# A nanobody against a RelE/StbE family toxin

The target is an mRNA interferase toxin of the RelE/StbE family, from a type II toxin-antitoxin system in Candidatus Uhrbacteria. The site covers its N-terminal strand, the helices that follow, and a loop further along the chain.

Target sequence: MDIVYQPMFLRRLKALTPTVQATVIAKVLLFADLKNHQTLGVHKLHGRLKDRYGFSVTPSIRIVFCYTTTKPREAHLLTVGPHDVYDT

Starting nanobody: QVQLQESGGGLVQAGDSLRLSCAASGRTYFINAMGWFRQAPGKEREFVAGIKWFSGRTHYADFVKGRFTISRDNVKNTVYLQMNSLKPEDTAVYYCAAGLNGYRPNAEEGYDYWGQGTQVTVSS

The two are predicted to dock like this:
Amino acid sequence: MDIVYQPMFLRRLKALTPTVQATVIAKVLLFADLKNHQTLGVHKLHGRLKDRYGFSVTPSIRIVFCYTTTKPREAHLLTVGPHDVYDT
Amino acid sequence: QVQLQESGGGLVQAGDSLRLSCAASGRTYFINAMGWFRQAPGKEREFVAGIKWFSGRTHYADFVKGRFTISRDNVKNTVYLQMNSLKPEDTAVYYCAAGLNGYRPNAEEGYDYWGQGTQVTVSS
Repeated sequence: MDIVYQPMFLRRLKALTPTVQATVIAKVLLFADLKNHQTLGVHKLHGRLKDRYGFSVTPSIRIVFCYTTTKPREAHLLTVGPHDVYDT
Repeated sequence: QVQLQESGGGLVQAGDSLRLSCAASGRTYFINAMGWFRQAPGKEREFVAGIKWFSGRTHYADFVKGRFTISRDNVKNTVYLQMNSLKPEDTAVYYCAAGLNGYRPNAEEGYDYWGQGTQVTVSS
């Protein structure tokens, strides 16, 4: 599955430490293969984040993304950071 | 702040093979696509092959016709171009390119960083 970085995702990724950046990229590589989505804990978000999805990179770092309606379908990575990324 | 270094170019005979390499260094964590372009003397630079970094999805120019294969090594942040059945018309400077957001993998506008190029010369 193709991945697209959104501007906020890139900004927040750049603000993480190099070790956490490497961990995020390793998880995005796994995420690009749909077979890994259950193991990664990919789940639908609710409330103002409807039509959004999330998964954990570490116990404290999460990614928020959406799917496109295109063929083939893409995943747009919207933001990354502490668990409070789901609150905004 | 990504630097790209091509290697593997040279002089070969028609029908020979070459493998080009391109190593990315610097702030590589945001690379989402890499590709190869080429420029023959007196011609405009043209797309050869591209790969989306995370999916591994590949794109090729029509003139490649299965002769070239792009591949990647995620651990080394390196992309390869295996060139088989080389023809004199493949003679060009080959440029490595890297893109940040993964759009337009077959166009120059999809790439933000460029290498210095490596010469490939195919004699008849």

Numbering runs sequentially along each chain, with no antibody scheme. All structures and binding changes here are computed predictions, not measurements. Each candidate is built on the baseline, the best design up to that point, and compared with it. Swaps are always in the binder.

## CDR1 and CDR2 at the strand and helices

Candidate 1 carries Asn32→Gly and Ser55→Thr, and is predicted to bind less tightly than the baseline. In the starting design, Asn32 hydrogen-bonds to the backbone of target Ile3 and rests on Tyr5, while Ser55 touches target Met1 and hydrogen-bonds to Asp2. The variant cannot be placed reliably, so its contacts are unknown. Glycine has no side chain to replace the asparagine's, a plausible cost.

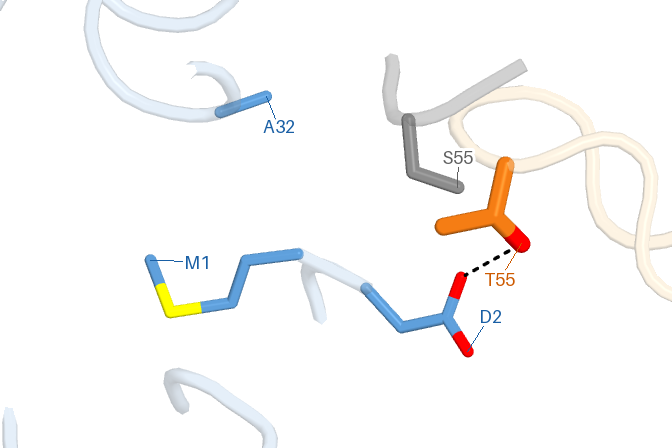
Ser55→Thr near target Met1, Asp2 and Ala32, with the old side chain gray, the new one orange and target residues blue. Throughout, dashed lines are the polar contacts of just the one model drawn; the text follows the consensus of the predictions, so the two can differ.

With Phe30→Asn and Arg57→Ala, predicted binding drops sharply. Phe30 lies against target Leu10 and Lys14 in the baseline, and Arg57 forms a salt bridge with target Asp2 and touches Pro72. Again there is no trustworthy pose. Losing the ring, the positive charge or both could be responsible.

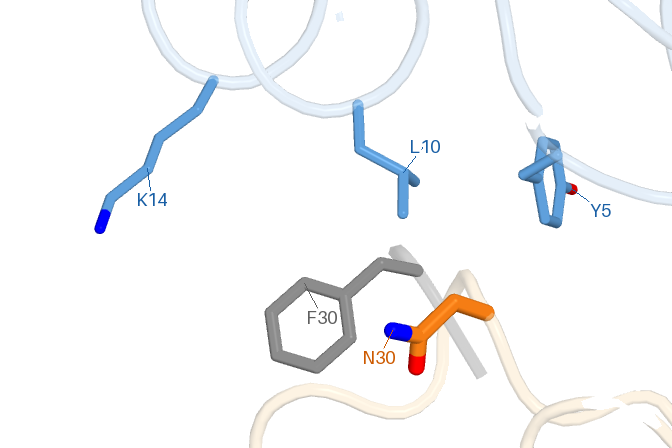
Phe30→Asn beside target Tyr5, Leu10 and Lys14.

The Tyr29→His, Ser55→Phe candidate performs far worse than the baseline in the prediction. Tyr29 starts out spread over target Leu13, Lys14, Gln21 and Ile25, with a backbone hydrogen bond to Tyr5. Histidine is smaller and more polar, and phenylalanine lacks the hydroxyl that Ser55 offers target Asp2. With the pose uncertain, these explanations remain guesses.

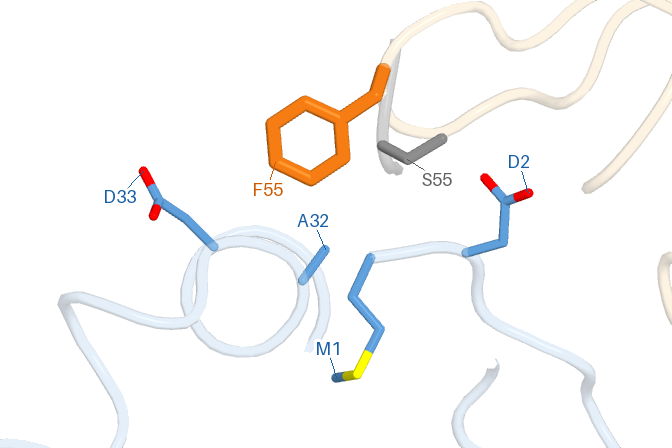
Ser55→Phe near target Met1, Asp2, Ala32 and Asp33.

## The charged residues flanking the strand

One would expect the candidate combining Ala33→Ile, Lys52→Arg, Ser55→Thr and Leu100→Glu to bind more tightly, and it becomes the baseline. Arg52 keeps the lysine's salt bridge to target Asp2 and also reaches Glu74. In CDR3, where Leu100 only grazes target Tyr5, Glu100 lies on Leu10 and pairs with Lys14. Thr55 keeps the hydrogen bond to Asp2, and position 33 makes no lasting contact either way.

CDR1 shifts too: Tyr29 leaves target Leu13 and Lys14 for Ala22, and Phe30 gains Leu13 and Gln21. Framework Asn74 loses target Leu29. Better charge pairing is a likely contributor, though no swap is isolated. Since threonine is accommodated here, Gly32 looks the likelier problem in candidate 1.

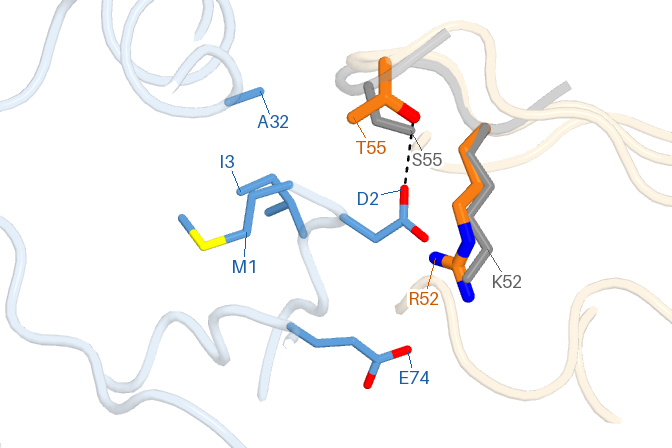
Ser55→Thr and Lys52→Arg with target Met1, Asp2, Ile3, Ala32 and Glu74.

## CDR1, CDR3 and the hydrophobic surface

The Phe30→Pro, Tyr103→Asn candidate is predicted to bind about as tightly as the baseline, which stays in place. Pro30 touches target Ile25 instead of Leu13, Lys14 and Gln21, while binder Tyr29 moves from Ala22 back to Leu13. Asn103 merely brushes target Val4, giving up the tyrosine's packing on Val4 and His76 and its hydrogen bond to Gln6. Neither ring appears essential, perhaps partly because CDR1 can rearrange.

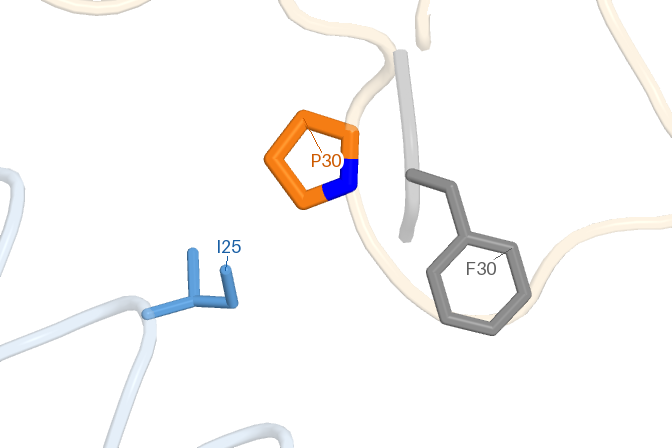
Phe30→Pro near target Ile25, with the old binder laid onto the new pose.

With Glu100→Val and Gly102→Tyr, modelled binding goes down. Valine gives up the salt bridge to target Lys14 and only skims Tyr5 and Leu10. Tyr102, replacing a glycine that hardly meets the target, lies on Asp2, Val4 and Glu74 and hydrogen-bonds to Glu74, while binder Arg52 loses its packing on Asp2. The added surface apparently fails to offset the losses.

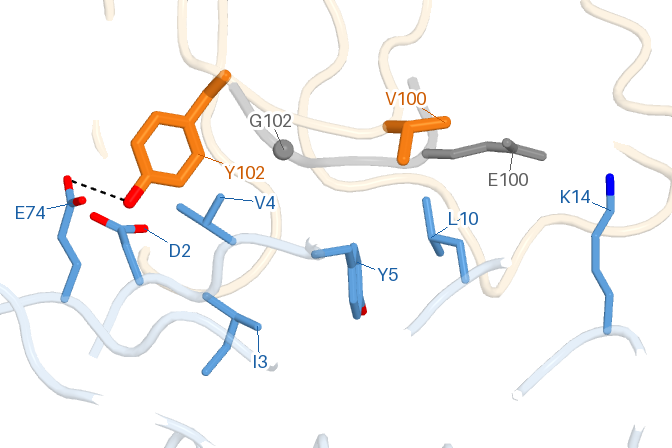
Gly102→Tyr and Glu100→Val among target Asp2, Val4, Tyr5, Leu10, Lys14 and Glu74.

Phe54→Ile with Asn101→Thr performs better in the prediction and becomes the baseline. Ile54 retains the ring's contacts with target Ile3, Tyr5 and Leu29 but no longer reaches Ile25 or Val28. Thr101 keeps the same backbone-to-backbone hydrogen bond with target Tyr5. Binder Thr55 lets go of target Met1, and Tyr103 of Gln6 and His76. The contacts do not explain the gain, although β-branched threonine may favor the extended backbone that strand pairing needs.

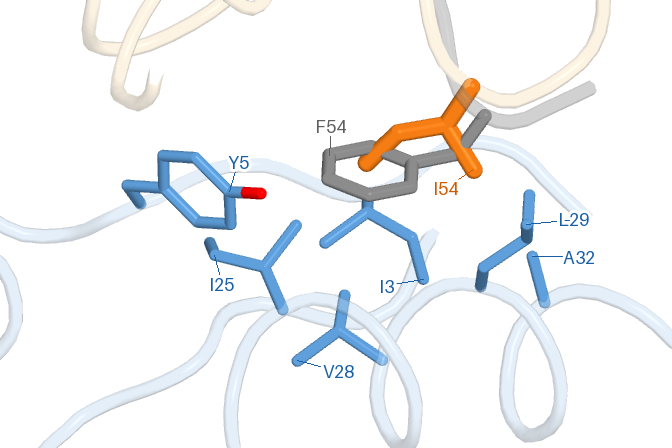
Phe54→Ile against target Ile3, Tyr5, Ile25, Val28, Leu29 and Ala32.

## The strand edge and its neighbors

One would expect the Arg27→Leu, Asn32→Glu candidate to bind much more weakly. Arg27 has only a glancing contact with target Lys14, and leucine has no stable one. Glu32 still rests on target Tyr5 but loses the hydrogen bond to the Ile3 backbone, and binder Ile54 comes away from both residues. A carboxylate cannot donate a hydrogen bond as an amide can, which may be the problem.

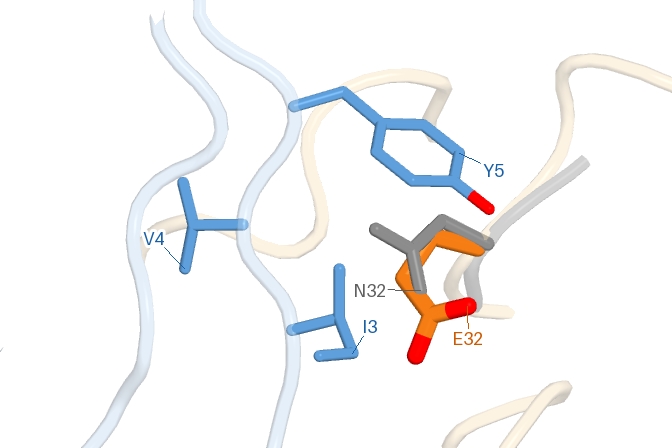
Asn32→Glu beside target Ile3, Val4 and Tyr5.

The Asn32→Leu, Arg52→Tyr candidate is also predicted to bind far less tightly. Leu32 lies along target Ile3, Val4 and Tyr5 without the backbone hydrogen bond, and binder Ile54 again loses Ile3 and Tyr5. Tyr52 touches target Asp2 but, being neutral, forms no salt bridge to it or to Glu74. Packing seems a poor substitute for polar pairing here.

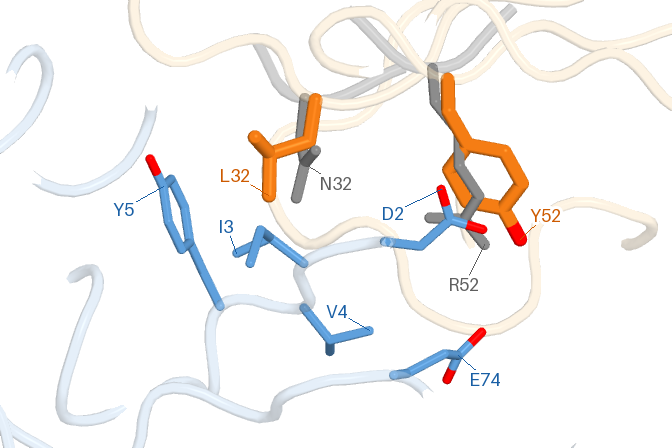
Asn32→Leu and Arg52→Tyr with target Asp2, Ile3, Val4, Tyr5 and Glu74.

## The helical face

With Tyr29→Leu, Phe30→Leu, Ile54→Phe and Glu100→Arg together, predicted binding falls steeply. Leu29 keeps target Ala22, and Leu30 keeps Leu13 and Lys14 but not Gln21. Phe54 regains target Ile25 and Val28 while losing Ile3, and binder Asn32 slips off Tyr5. Arg100 puts a positive charge next to target Lys14, turning attraction into repulsion. That is the most obvious suspect, though the other swaps may contribute.

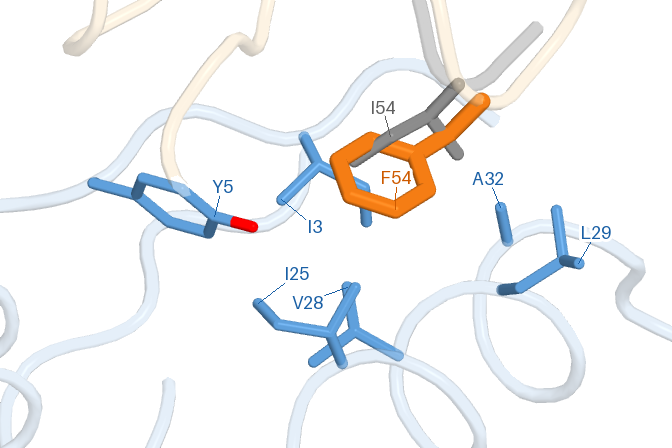
Ile54→Phe against target Ile3, Tyr5, Ile25, Val28, Leu29 and Ala32.

Tyr29→Ile with Trp53→Leu performs better than the baseline in the model, and both swaps are carried forward. Where the tyrosine touches target Ala22, Ile29 touches Ile25 as well, a natural match of aliphatic side chains. Neither residue at position 53 holds a contact with the target. The extra packing may explain the gain, but an indirect effect of Leu53 on CDR2 is also possible.

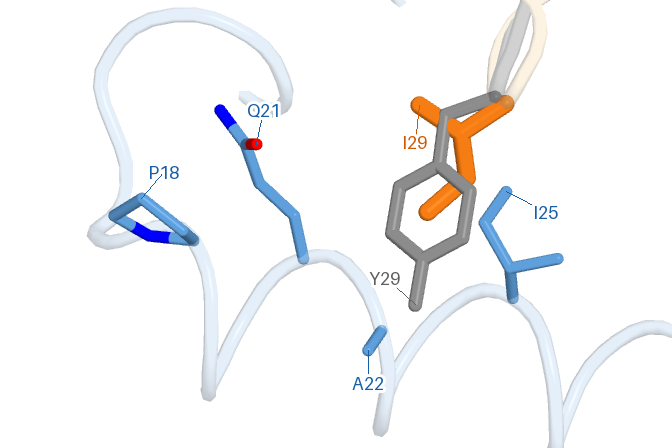
Tyr29→Ile near target Pro18, Gln21, Ala22 and Ile25.

## The rim and the CDR3 backbone

One would expect the Arg27→Ile, Tyr103→Phe candidate to bind about as tightly as the baseline, which is retained. Position 27 stays clear of the target, and either ring at 103 only brushes target Val4. Both positions look peripheral.

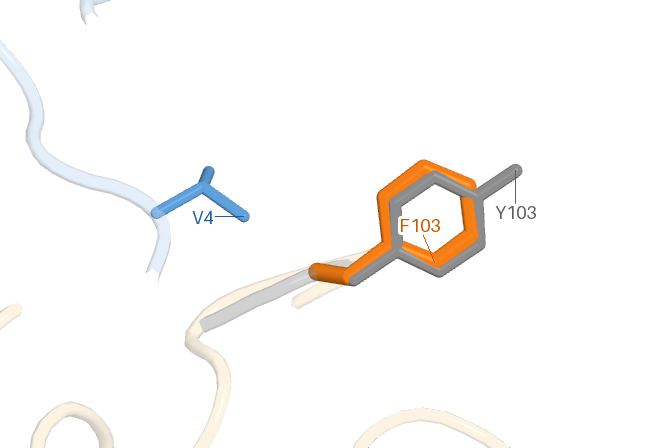
Tyr103→Phe beside target Val4.

The Arg27→Ser, Thr101→Phe candidate is likewise predicted to match the baseline and is not adopted. Ser27 makes no lasting contact. Phe101 keeps the backbone hydrogen bond with target Tyr5 and adds packing on Gln6, Pro7 and Leu10, while binder Glu100 loses Leu10, so the changes may cancel. Evidently that bond does not require a β-branched residue. The tolerance at position 27 also points to Glu32 as the trouble in candidate 8.

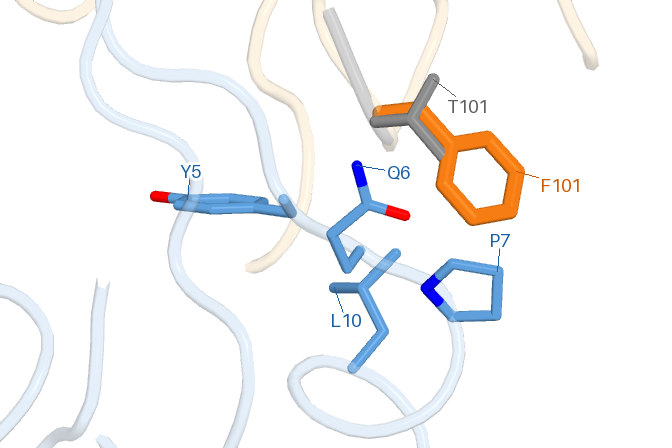
Thr101→Phe with target Tyr5, Gln6, Pro7 and Leu10.

## Around target Asp2, Glu74 and Lys14

With Arg52→Ser and Glu100→Lys, computed binding goes down sharply. Short, neutral Ser52 loses hold of target Asp2 and Glu74, and binder Thr55 loses its hydrogen bond to Asp2. Lys100 replaces the salt bridge to target Lys14 with a like charge. Pairing is disrupted on both sides of the strand, so the cost cannot be apportioned.

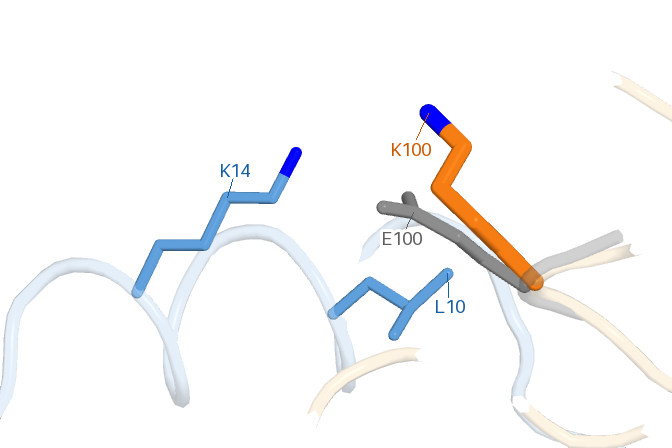
Glu100→Lys near target Leu10 and Lys14.

Glu100→Tyr with Gly102→Phe performs far worse in the prediction. Tyr100 keeps the packing on target Leu10 but not the salt bridge to Lys14. Phe102 hardly touches target Val4, much like the glycine. Between them, Thr101 loses its backbone hydrogen bond with target Tyr5, suggesting that bulky neighbors pull CDR3 out of position.

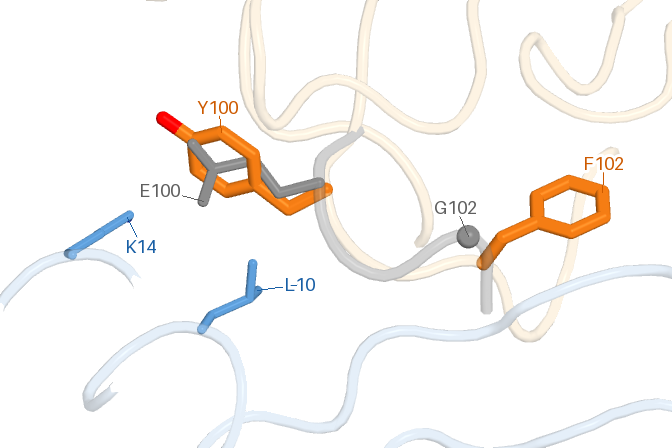
Glu100→Tyr and Gly102→Phe, shown with target Leu10 and Lys14.

One would expect the Ile29→Lys, Arg52→Ile candidate to bind much more weakly. No reliable pose emerges. On chemical grounds, lysine brings a charge to the nonpolar contact with target Ala22 and Ile25, while isoleucine removes the charge that pairs with Asp2 and Glu74.

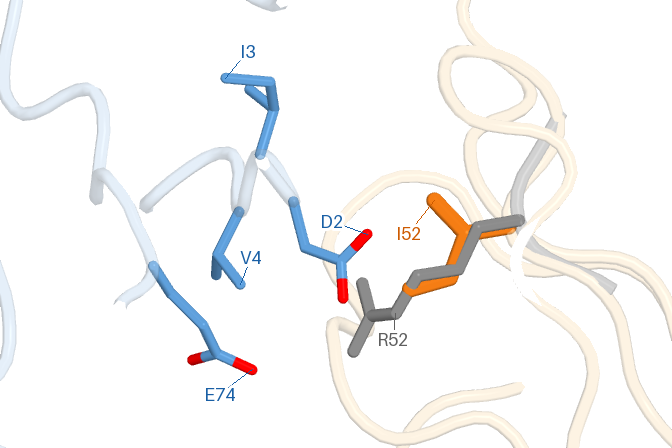
Arg52→Ile near target Asp2, Ile3, Val4 and Glu74, with the variant laid onto the earlier design's pose.

The Asn32→His, Arg57→Ile candidate is predicted to bind far less tightly. His32 preserves the hydrogen bond to the target Ile3 backbone and lies against Ile3 and Tyr5. Ile57 still touches target Asp2, but the salt bridge is gone. Binder Arg52 trades Glu74 for the Ile3 backbone, Thr55 loses its bond to Asp2, and Ile54 loses Ile3. Keeping the hydrogen bond at 32 is evidently not enough: the larger ring, the missing charge or both may unsettle CDR2.

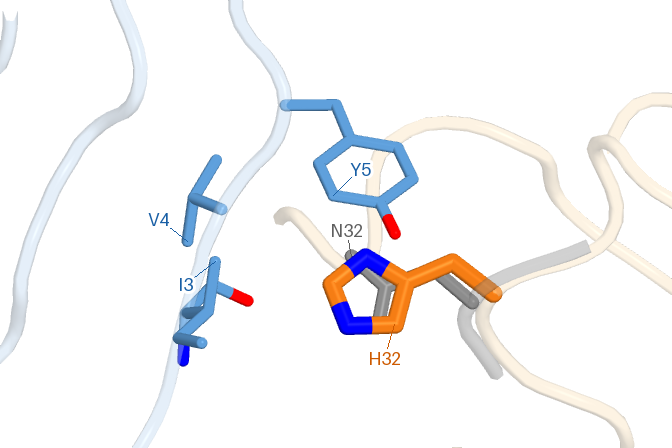
Asn32→His beside target Ile3, Val4 and Tyr5.

With Arg52→Val and Glu100→Tyr, predicted binding drops a long way. The pose is too uncertain to read, but neither new side chain can form the baseline's salt bridges to target Asp2, Glu74 or Lys14.

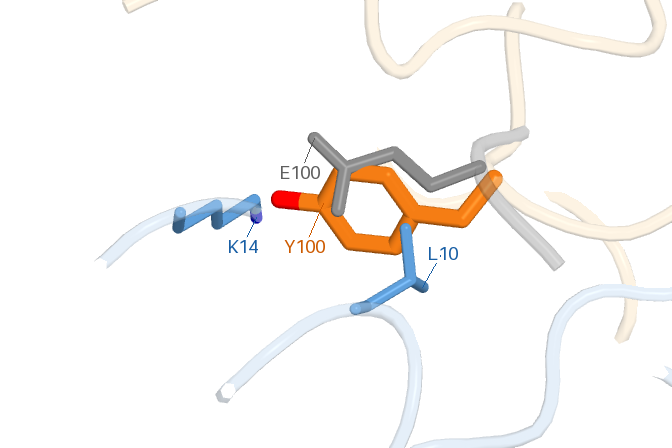
Glu100→Tyr near target Leu10 and Lys14, with the variant laid onto the earlier design's pose.

## The resulting design

The best design is candidate 11, which has a confidently modelled interface and is predicted to bind far better than the start. It carries Tyr29→Ile, Ala33→Ile, Lys52→Arg, Trp53→Leu, Phe54→Ile, Ser55→Thr, Leu100→Glu and Asn101→Thr.

Its sequence: QVQLQESGGGLVQAGDSLRLSCAASGRTIFINIMGWFRQAPGKEREFVAGIRLITGRTHYADFVKGRFTISRDNVKNTVYLQMNSLKPEDTAVYYCAAGETGYRPNAEEGYDYWGQGTQVTVSS

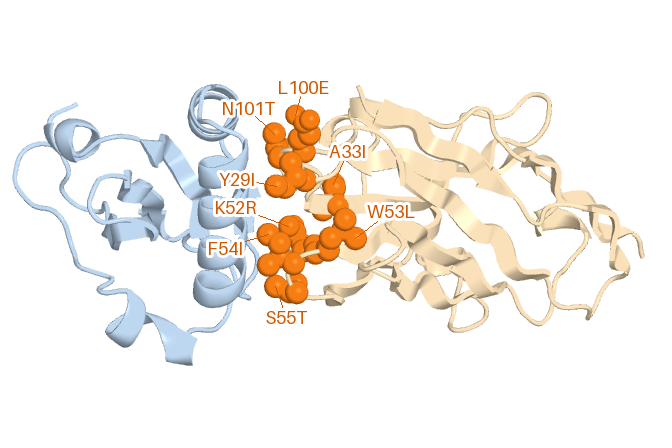
The final complex, with the target pale blue, the binder pale orange and side chains that differ from the start as orange spheres.

## What this target wants

Because every candidate combines swaps, these preferences are inferences. The predictions favor matched charges on either side of the target's N-terminal strand. Binder Arg52 pairs with target Asp2 and Glu74, supported at Asp2 by Arg57 and the hydroxyl of Thr55. Binder Glu100 pairs with target Lys14.

Along the strand, they favor a compact amide, binder Asn32, hydrogen-bonded to the target Ile3 backbone, and a CDR3 that holds the backbone of position 101 against target Tyr5. On the nonpolar surface, they favor aliphatic side chains: binder Ile29 on target Ala22 and Ile25, and binder Ile54 on target Ile3 and Leu29. Binder Phe30 covers target Leu13, Lys14 and Gln21, though proline is tolerated in one candidate. Positions 27 and 103, and the side chain at 101, leave room for variation.

The predictions argue against removing the positive charge at 52 or 57, replacing Asn32, or putting a neutral or especially a positive residue at 100. Bulky rings at 55 or 102, and histidine or lysine at 29, appear only in candidates with weaker predicted binding. Extra packing is not a reliable gain, particularly when it comes at the cost of a salt bridge or a hydrogen bond to the strand.